Researcher: The target is a bacterial mRNA interferase.

Target sequence: MTAVYLRRDVVDVILDPRVGSEQKGTRPCLIVQNDVGNQYAPTTIVVPFTDLKNVKKMYPTLVKVDAGEGGLALDSAALCAQIVTIDKSRIKKKRGTVSETTMEEIEEALKISLDLH

Starting minibinder: GPWWTVDNMTPEERERTIRFTRFALRILSRSLAEHQAALAAAEEAGDEEEAERSARRVRVAQRLIELNSDLLEALEAQ

Structure prediction before any mutation:
Amino acid sequence: MTAVYLRRDVVDVILDPRVGSEQKGTRPCLIVQNDVGNQYAPTTIVVPFTDLKNVKKMYPTLVKVDAGEGGLALDSAALCAQIVTIDKSRIKKKRGTVSETTMEEIEEALKISLDLH
Amino acid sequence: GPWWTVDNMTPEERERTIRFTRFALRILSRSLAEHQAALAAAEEAGDEEEAERSARRVRVAQRLIELNSDLLEALEAQ
Repeated sequence: MTAVYLRRDVVDVILDPRVGSEQKGTRPCLIVQNDVGNQYAPTTIVVPFTDLKNVKKMYPTLVKVDAGEGGLALDSAALCAQIVTIDKSRIKKKRGTVSETTMEEIEEALKISLDLH
Repeated sequence: GPWWTVDNMTPEERERTIRFTRFALRILSRSLAEHQAALAAAEEAGDEEEAERSARRVRVAQRLIELNSDLLEALEAQ
């Protein structure tokens, strides 16, 4: 059975160790790739969440998402400067879907991150 | 109140964040103008679904401008 994960879905993603203090293991991430790519490509594009308590300094590319939204257990921040392409095989399950309003906040933060008009 | 704080920034961190927040406000102002234009076009066309979508985007952009303006004010008060 093949699950199709869509834009605005919050999914658990297995992230490989990276240089520095990056967390190993499963992290919640938001799918931001268009749904044509989500249906047909072997990869998708995600933005990770972090626990809001880990946010020490505010930046305009951080978007707060309240606990419960998208299946997030904790008040969280979407890290819209950390845009990552992943192979779909790294997605383990869907937690939920963020609201259209939250997704639109994420879209504005992505425009800021990427200098898009 | 705001969920964020600007306490305990070094002067260098504060200056970089001020510059980035001003940049963010420029991007957001452009987005707001685009969404306002899209809303006006959707209303003229009678496209109710697009008008609702565009109106939501206007409200989101306005809220983010307010948040980043408050952030900038807090940073500059340091």

Modeller: None of these binders has been made or assayed, so all structures and binding effects are predictions.

Researcher: What does the binder mutation W4A do?

Modeller: It scores far below the starting design. W4, in the binder's opening loop, rests against target M58, and alanine keeps no steady contact. Binder W3 also loses target K64, and binder L64 loses target E105, although binder N68 picks up target P60. The broad indole ring suits a flexible, nonpolar methionine and probably helps seat the whole loop. W4 stays.

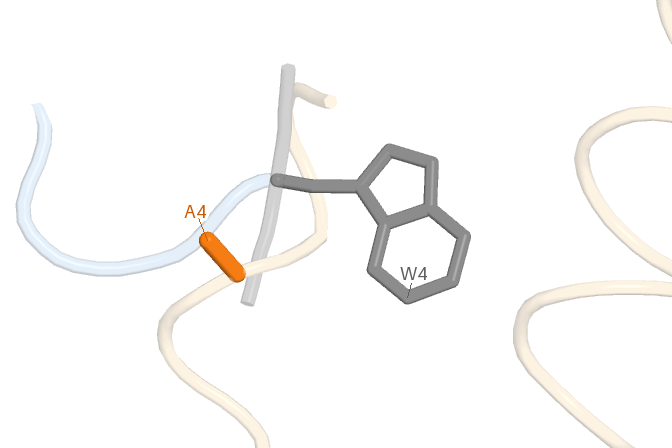
W4A, with the old binder laid onto the new pose, the old side chain gray and the new orange; target residues, blue in close-ups, are too distant to be drawn here. Dashes in these pictures mark polar contacts in a single prediction; only those that persist from model to model count as bonds in the text.

Researcher: And E34S, in the first helix?

Modeller: Predicted binding is essentially unchanged. E34 only grazes target H117, and serine has no lasting partner, so there seems to be little at stake here. The starting design remains the current lead.

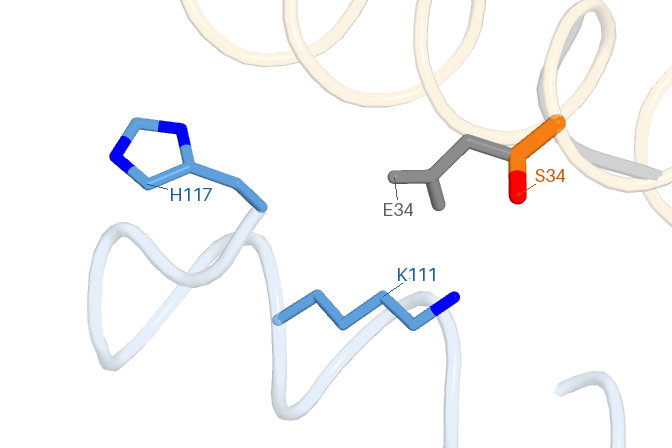
E34S, with target K111 and H117.

Researcher: What about E13G/R56F, one mutation in each helix?

Modeller: The pair gives a large predicted loss and is dropped. Glycine removes the packing and salt bridge between binder E13 and target K57, and may also loosen the helix. F56 still lies against target E100, T101 and E104, but cannot form arginine's salt bridges to the glutamates. Binder R57 loses its bridge to target E107 too. This trial alone cannot divide the blame.

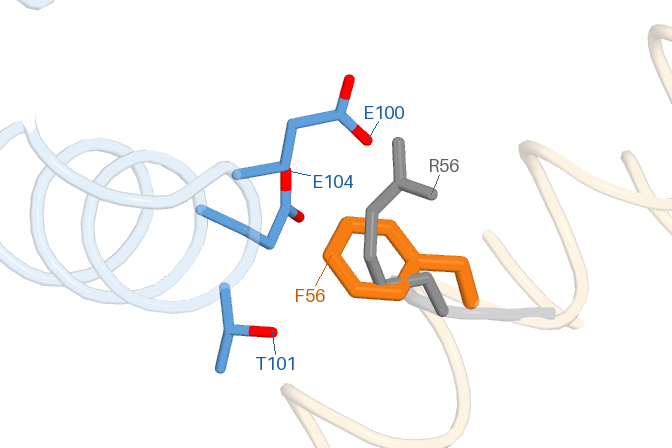
R56F, with target E100, T101 and E104.

Researcher: How does M9R, in the opening loop, fare?

Modeller: It is predicted to improve binding and becomes the current lead. Methionine merely brushes target K57 and M58, whereas arginine lies along K57 and hydrogen-bonds to the M58 backbone. Binder W3 gains target V55 and L62, and binder T21 gains target P60, while binder E13 stops packing against target K57. Arginine's long reach and hydrogen-bonding tip plausibly fasten the two loops together.

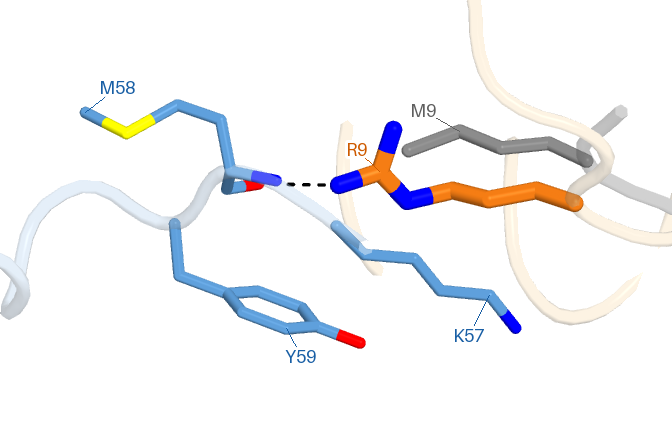
M9R, with target K57, M58 and Y59.

Researcher: What happens with R56F alone?

Modeller: It scores below the current lead, so R56 stays. The ring keeps the packing against target E100, T101 and E104 but forfeits the salt bridges, and binder R57 again loses target E107. A bulky nonpolar ring may be a poor match for this acidic patch, or may disturb its neighbor.

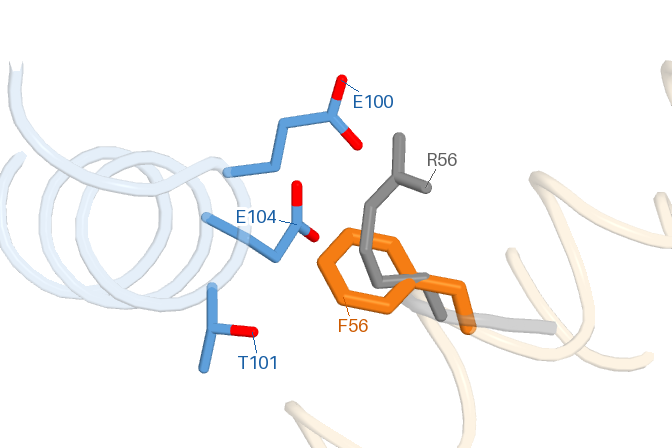
R56F beside target E100, T101 and E104.

Researcher: And R9K/L71F?

Modeller: This is computed to be unfavorable, and neither mutation is kept. Lysine preserves the charge but holds neither target K57 nor the M58 backbone. Binder W3, T17 and T21 also lose target V55, Y59 and P60, respectively. In the second helix, F71 meets target M58 as leucine does. The contacts point toward R9K as the cause, though it is not isolated.

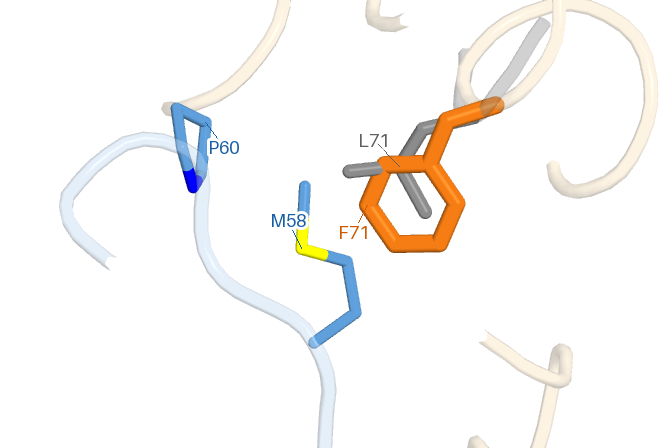
L71F, with target M58 and P60.

Researcher: What does R56S do?

Modeller: It scores about level with the current lead and is not adopted. Serine trades arginine's packing and its bridges to target E100 and E104 for a hydrogen bond to E104. Those bridges therefore appear dispensable, which suggests that phenylalanine's penalty involves its bulk or lack of polarity more than the missing charge.

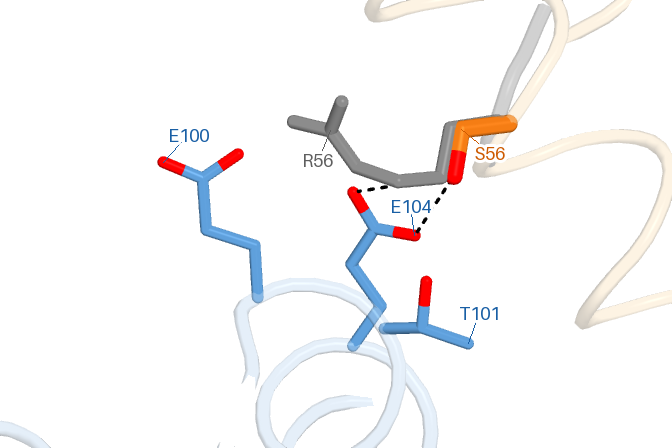
R56S, with target E100, T101 and E104.

Researcher: How about F23Y/L71F?

Modeller: That is a predicted gain, and both mutations enter the current lead. In the first helix, Y23 retains the ring's contacts with target I112 and D115, while its hydroxyl allows hydrogen bonds to D115 and the I112 backbone. F71 stays against target M58. Binder D7, F20 and S31 gain target K57, Y59 and K111, respectively, while binder W3 loses target V55 and binder N68 loses target P60. The hydroxyl is an attractive explanation, but neither mutation appears alone.

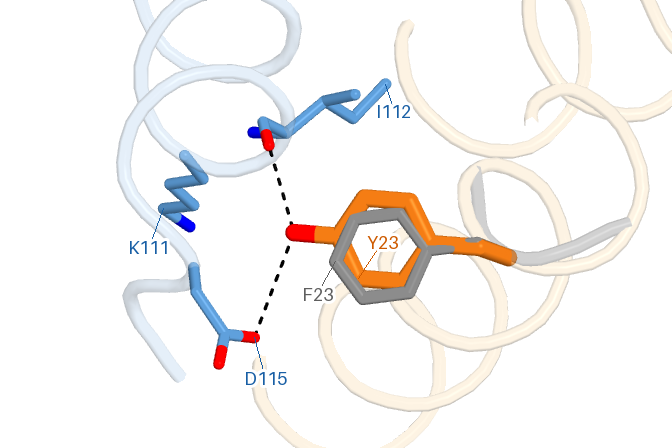
F23Y, with target K111, I112 and D115.

Researcher: What follows from E66K, in the second helix?

Modeller: The prediction hardly moves, and E66 stays. Neither side chain has a steady target contact, which probably explains why even a charge reversal is tolerated.

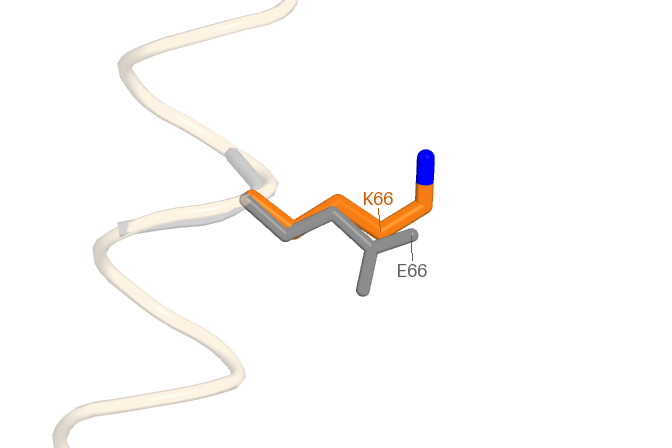
E66K, with no target residue near enough to be drawn.

Researcher: And Y23R/L64Y?

Modeller: The pair is computed to be roughly neutral and is not carried forward. R23 replaces tyrosine's contacts with a salt bridge to target D115 and a hydrogen bond to target H117. In the second helix, Y64 gives up leucine's packing against target E105 and E108 and bonds to the backbone of target L62. Binder N68 regains target P60. The new interactions may simply offset those surrendered.

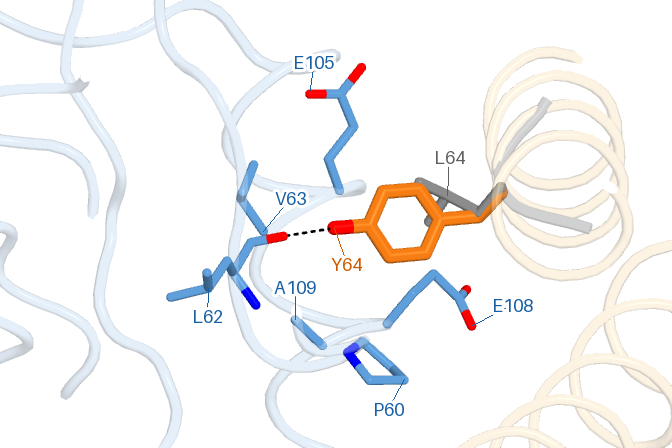
L64Y, with target P60, L62, V63, E105, E108 and A109.

Researcher: What is the outcome of F20I/L28K, both in the first helix?

Modeller: It is predicted to impair binding severely and is discarded. In the current lead, F20 touches target Y59, P60, T61 and I112, and L28 touches target E108 and I112. The variant cannot be placed reliably, so its contacts are unknown. Removing an aromatic ring and adding a charge around I112 could both disrupt this largely nonpolar center.

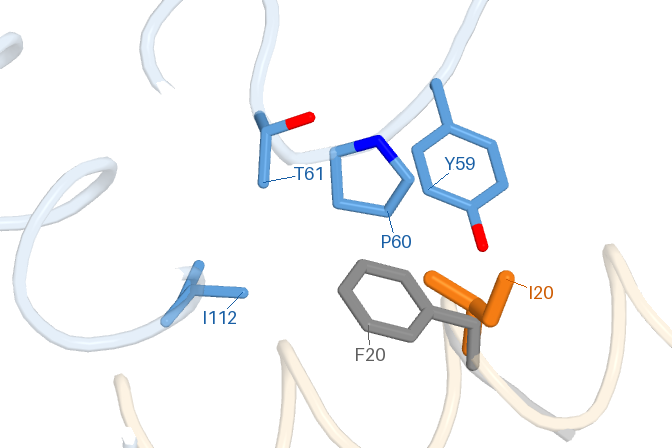
F20I, with the variant laid onto the earlier design's pose beside target Y59, P60, T61 and I112.

Researcher: How does T17V/E76L compare?

Modeller: It scores much the same, leaving the current lead in place. Valine resembles threonine in shape and keeps its contact from the first helix to target Y59, so the hydroxyl seems unnecessary. Binder position 76, near the end of the second helix, has no steady partner either way.

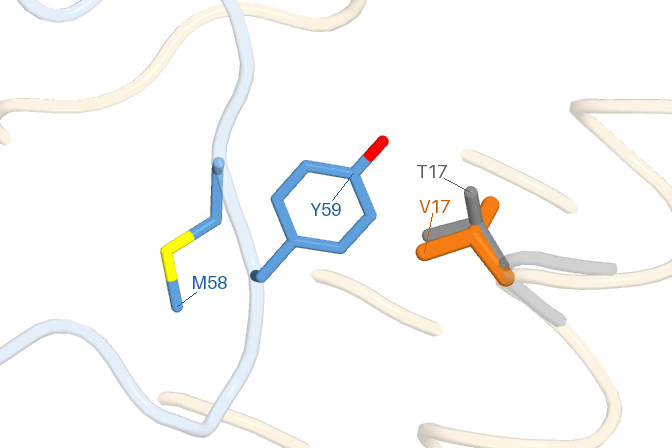
T17V, with target M58 and Y59.

Researcher: What about R9Q/V60F?

Modeller: A large predicted loss rules the pair out. It replaces the arginine that holds target K57 and the M58 backbone, along with the second-helix valine that fits against target E104 and E105. No trustworthy bound arrangement emerges, so contacts cannot settle the cause. Glutamine may fall short of the backbone, or phenylalanine may crowd the target helix.

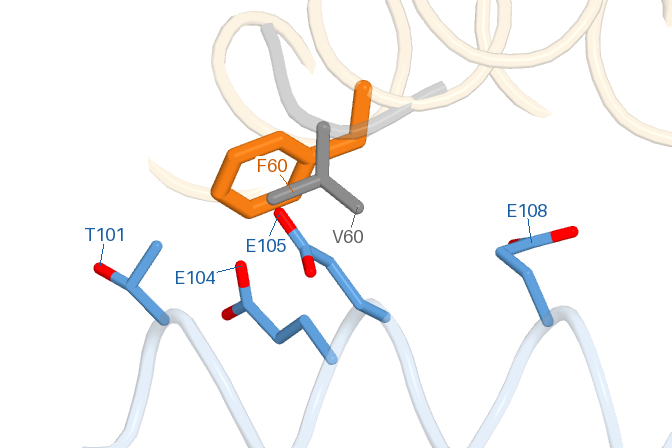
V60F, with target T101, E104, E105 and E108.

Researcher: And R30I/L64M?

Modeller: This scores above the current lead and takes its place. I30, in the first helix, lies against target H117 as arginine does, and M64 keeps leucine's contacts with target E105 and E108. Binder Y23 adds a hydrogen bond to the backbone of target D115. Flexible methionine or compact isoleucine might fit more comfortably, but the nearly unchanged contacts explain little, and neither can take sole credit.

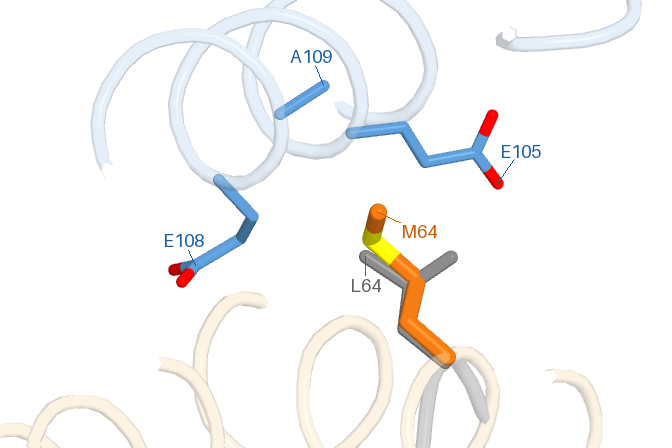
L64M, with target E105, E108 and A109.

Researcher: What does R9K/R56K do?

Modeller: It is predicted to impair binding, so both arginines stay. K9 only skims target K57 and M58, without the backbone hydrogen bond. Binder K56 keeps a bridge to target E100 and touches E104, but both it and binder R57 lose their bridges to E104. Since serine is tolerated at 56, position 9 is the likelier cause, though that remains an inference.

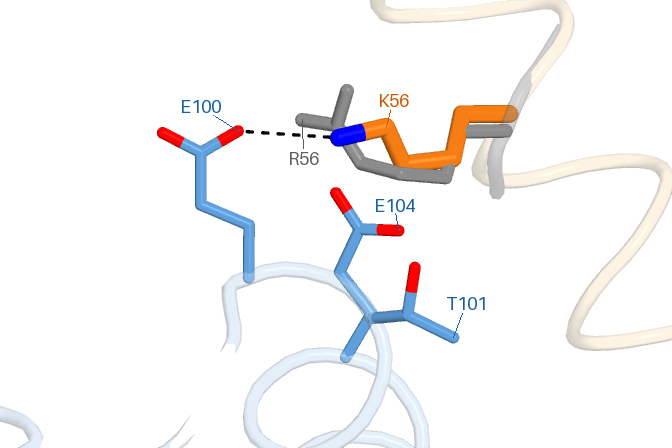
R56K, with target E100, T101 and E104.

Researcher: How does I30K/S31H fare?

Modeller: It is computed to be strongly unfavorable and is set aside. K30 still touches target H117. H31 keeps serine's hydrogen bond to target E108, loses the one to K111, bonds to the L116 backbone and presses against E108, K111 and H117. Binder N68 gains target P60, but binder F20, Y23 and I27 lose their holds on target Y59, the D115 backbone and K111, respectively. Histidine may wedge the helix out of place despite its added contacts, and the lysine could also contribute.

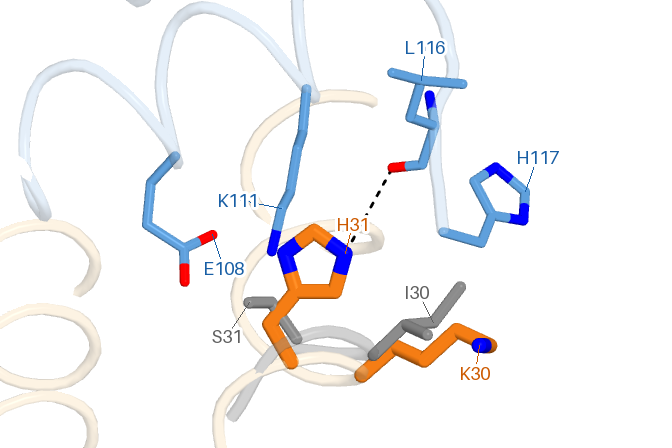
I30K/S31H, with target E108, K111, L116 and H117.

Researcher: What happens with R9W/F20L?

Modeller: The result is a predicted loss, and the current lead stands. W9 touches target K57 but lacks the bond to the M58 backbone. L20 retains only target P60, giving up Y59, T61 and I112, and binder Y23 loses its backbone bonds to target I112 and D115. Leucine seems too small to span the target's loop and helix, although either mutation could be responsible.

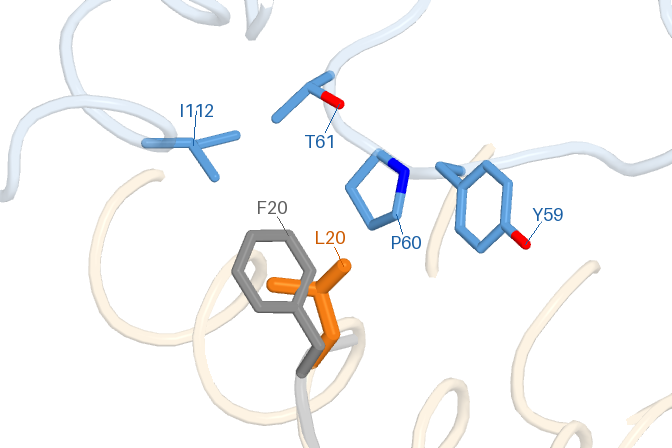
F20L, with target Y59, P60, T61 and I112.

Researcher: And I27S/R57N?

Modeller: It scores far below the current lead and is not kept. In the first helix, I27 packs against target K111, I112 and H117, whereas serine only hydrogen-bonds to H117. In the second, N57 still touches target E104 but loses arginine's bridges to E104 and E107. Binder S31 swaps target K111 for H117, and binder Y23 loses the backbone of target D115. The new hydrogen bonds apparently cannot repay the combined loss of nonpolar packing and charge pairing.

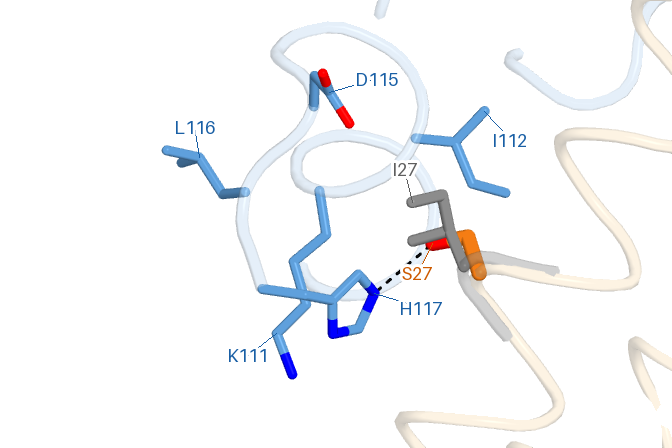
I27S, with target K111, I112, D115, L116 and H117.

Researcher: Which design comes out best overall?

Modeller: The one carrying M9R/F23Y/R30I/L64M/L71F. It scores far above the start, and its interface is predicted with confidence.

Final sequence: GPWWTVDNRTPEERERTIRFTRYALRILSISLAEHQAALAAAEEAGDEEEAERSARRVRVAQRMIELNSDFLEALEAQ

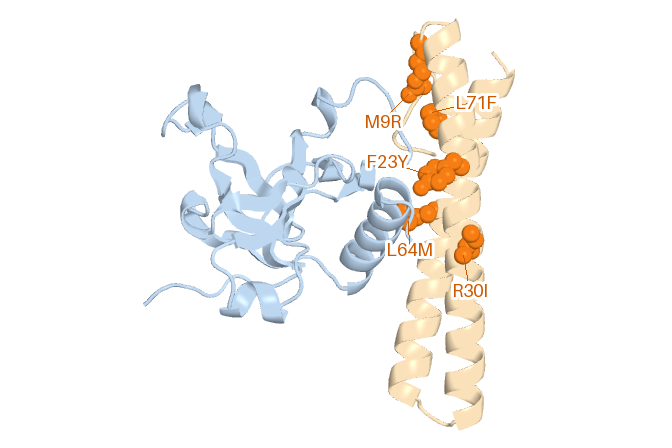
The whole final complex, with the target pale blue, the binder pale orange and side chains that differ from the start as orange spheres.

Researcher: What does this target want from a binder?

Modeller: At the target loop around K57 and M58, the predictions favor a large aromatic side chain at binder position 4 and an arginine at 9 that reaches the backbone. Single mutations support both. Binder W3, E13 and F71 surround these contacts.

Around target P60 and I112, they favor a nonpolar center of binder F20, I27 and L28, bordered by hydrogen bonds from Y23 and a small S31, with I30 and M64 packing nearby. That evidence comes from paired mutations, so each individual preference is less certain.

Along the target's acidic helix, the favored design has a compact V60 and positive R57 and R63, although R63 is never varied. Binder position 56 accepts arginine or serine, while 34, 66 and 76 tolerate the substitutions tried.

The predictions argue against alanine at 4 and phenylalanine at 56. More tentatively, they discourage treating lysine as equivalent to arginine at 9, placing glycine at 13, shrinking or charging the nonpolar center, removing the charge at 57, and adding bulk at 31 or 60.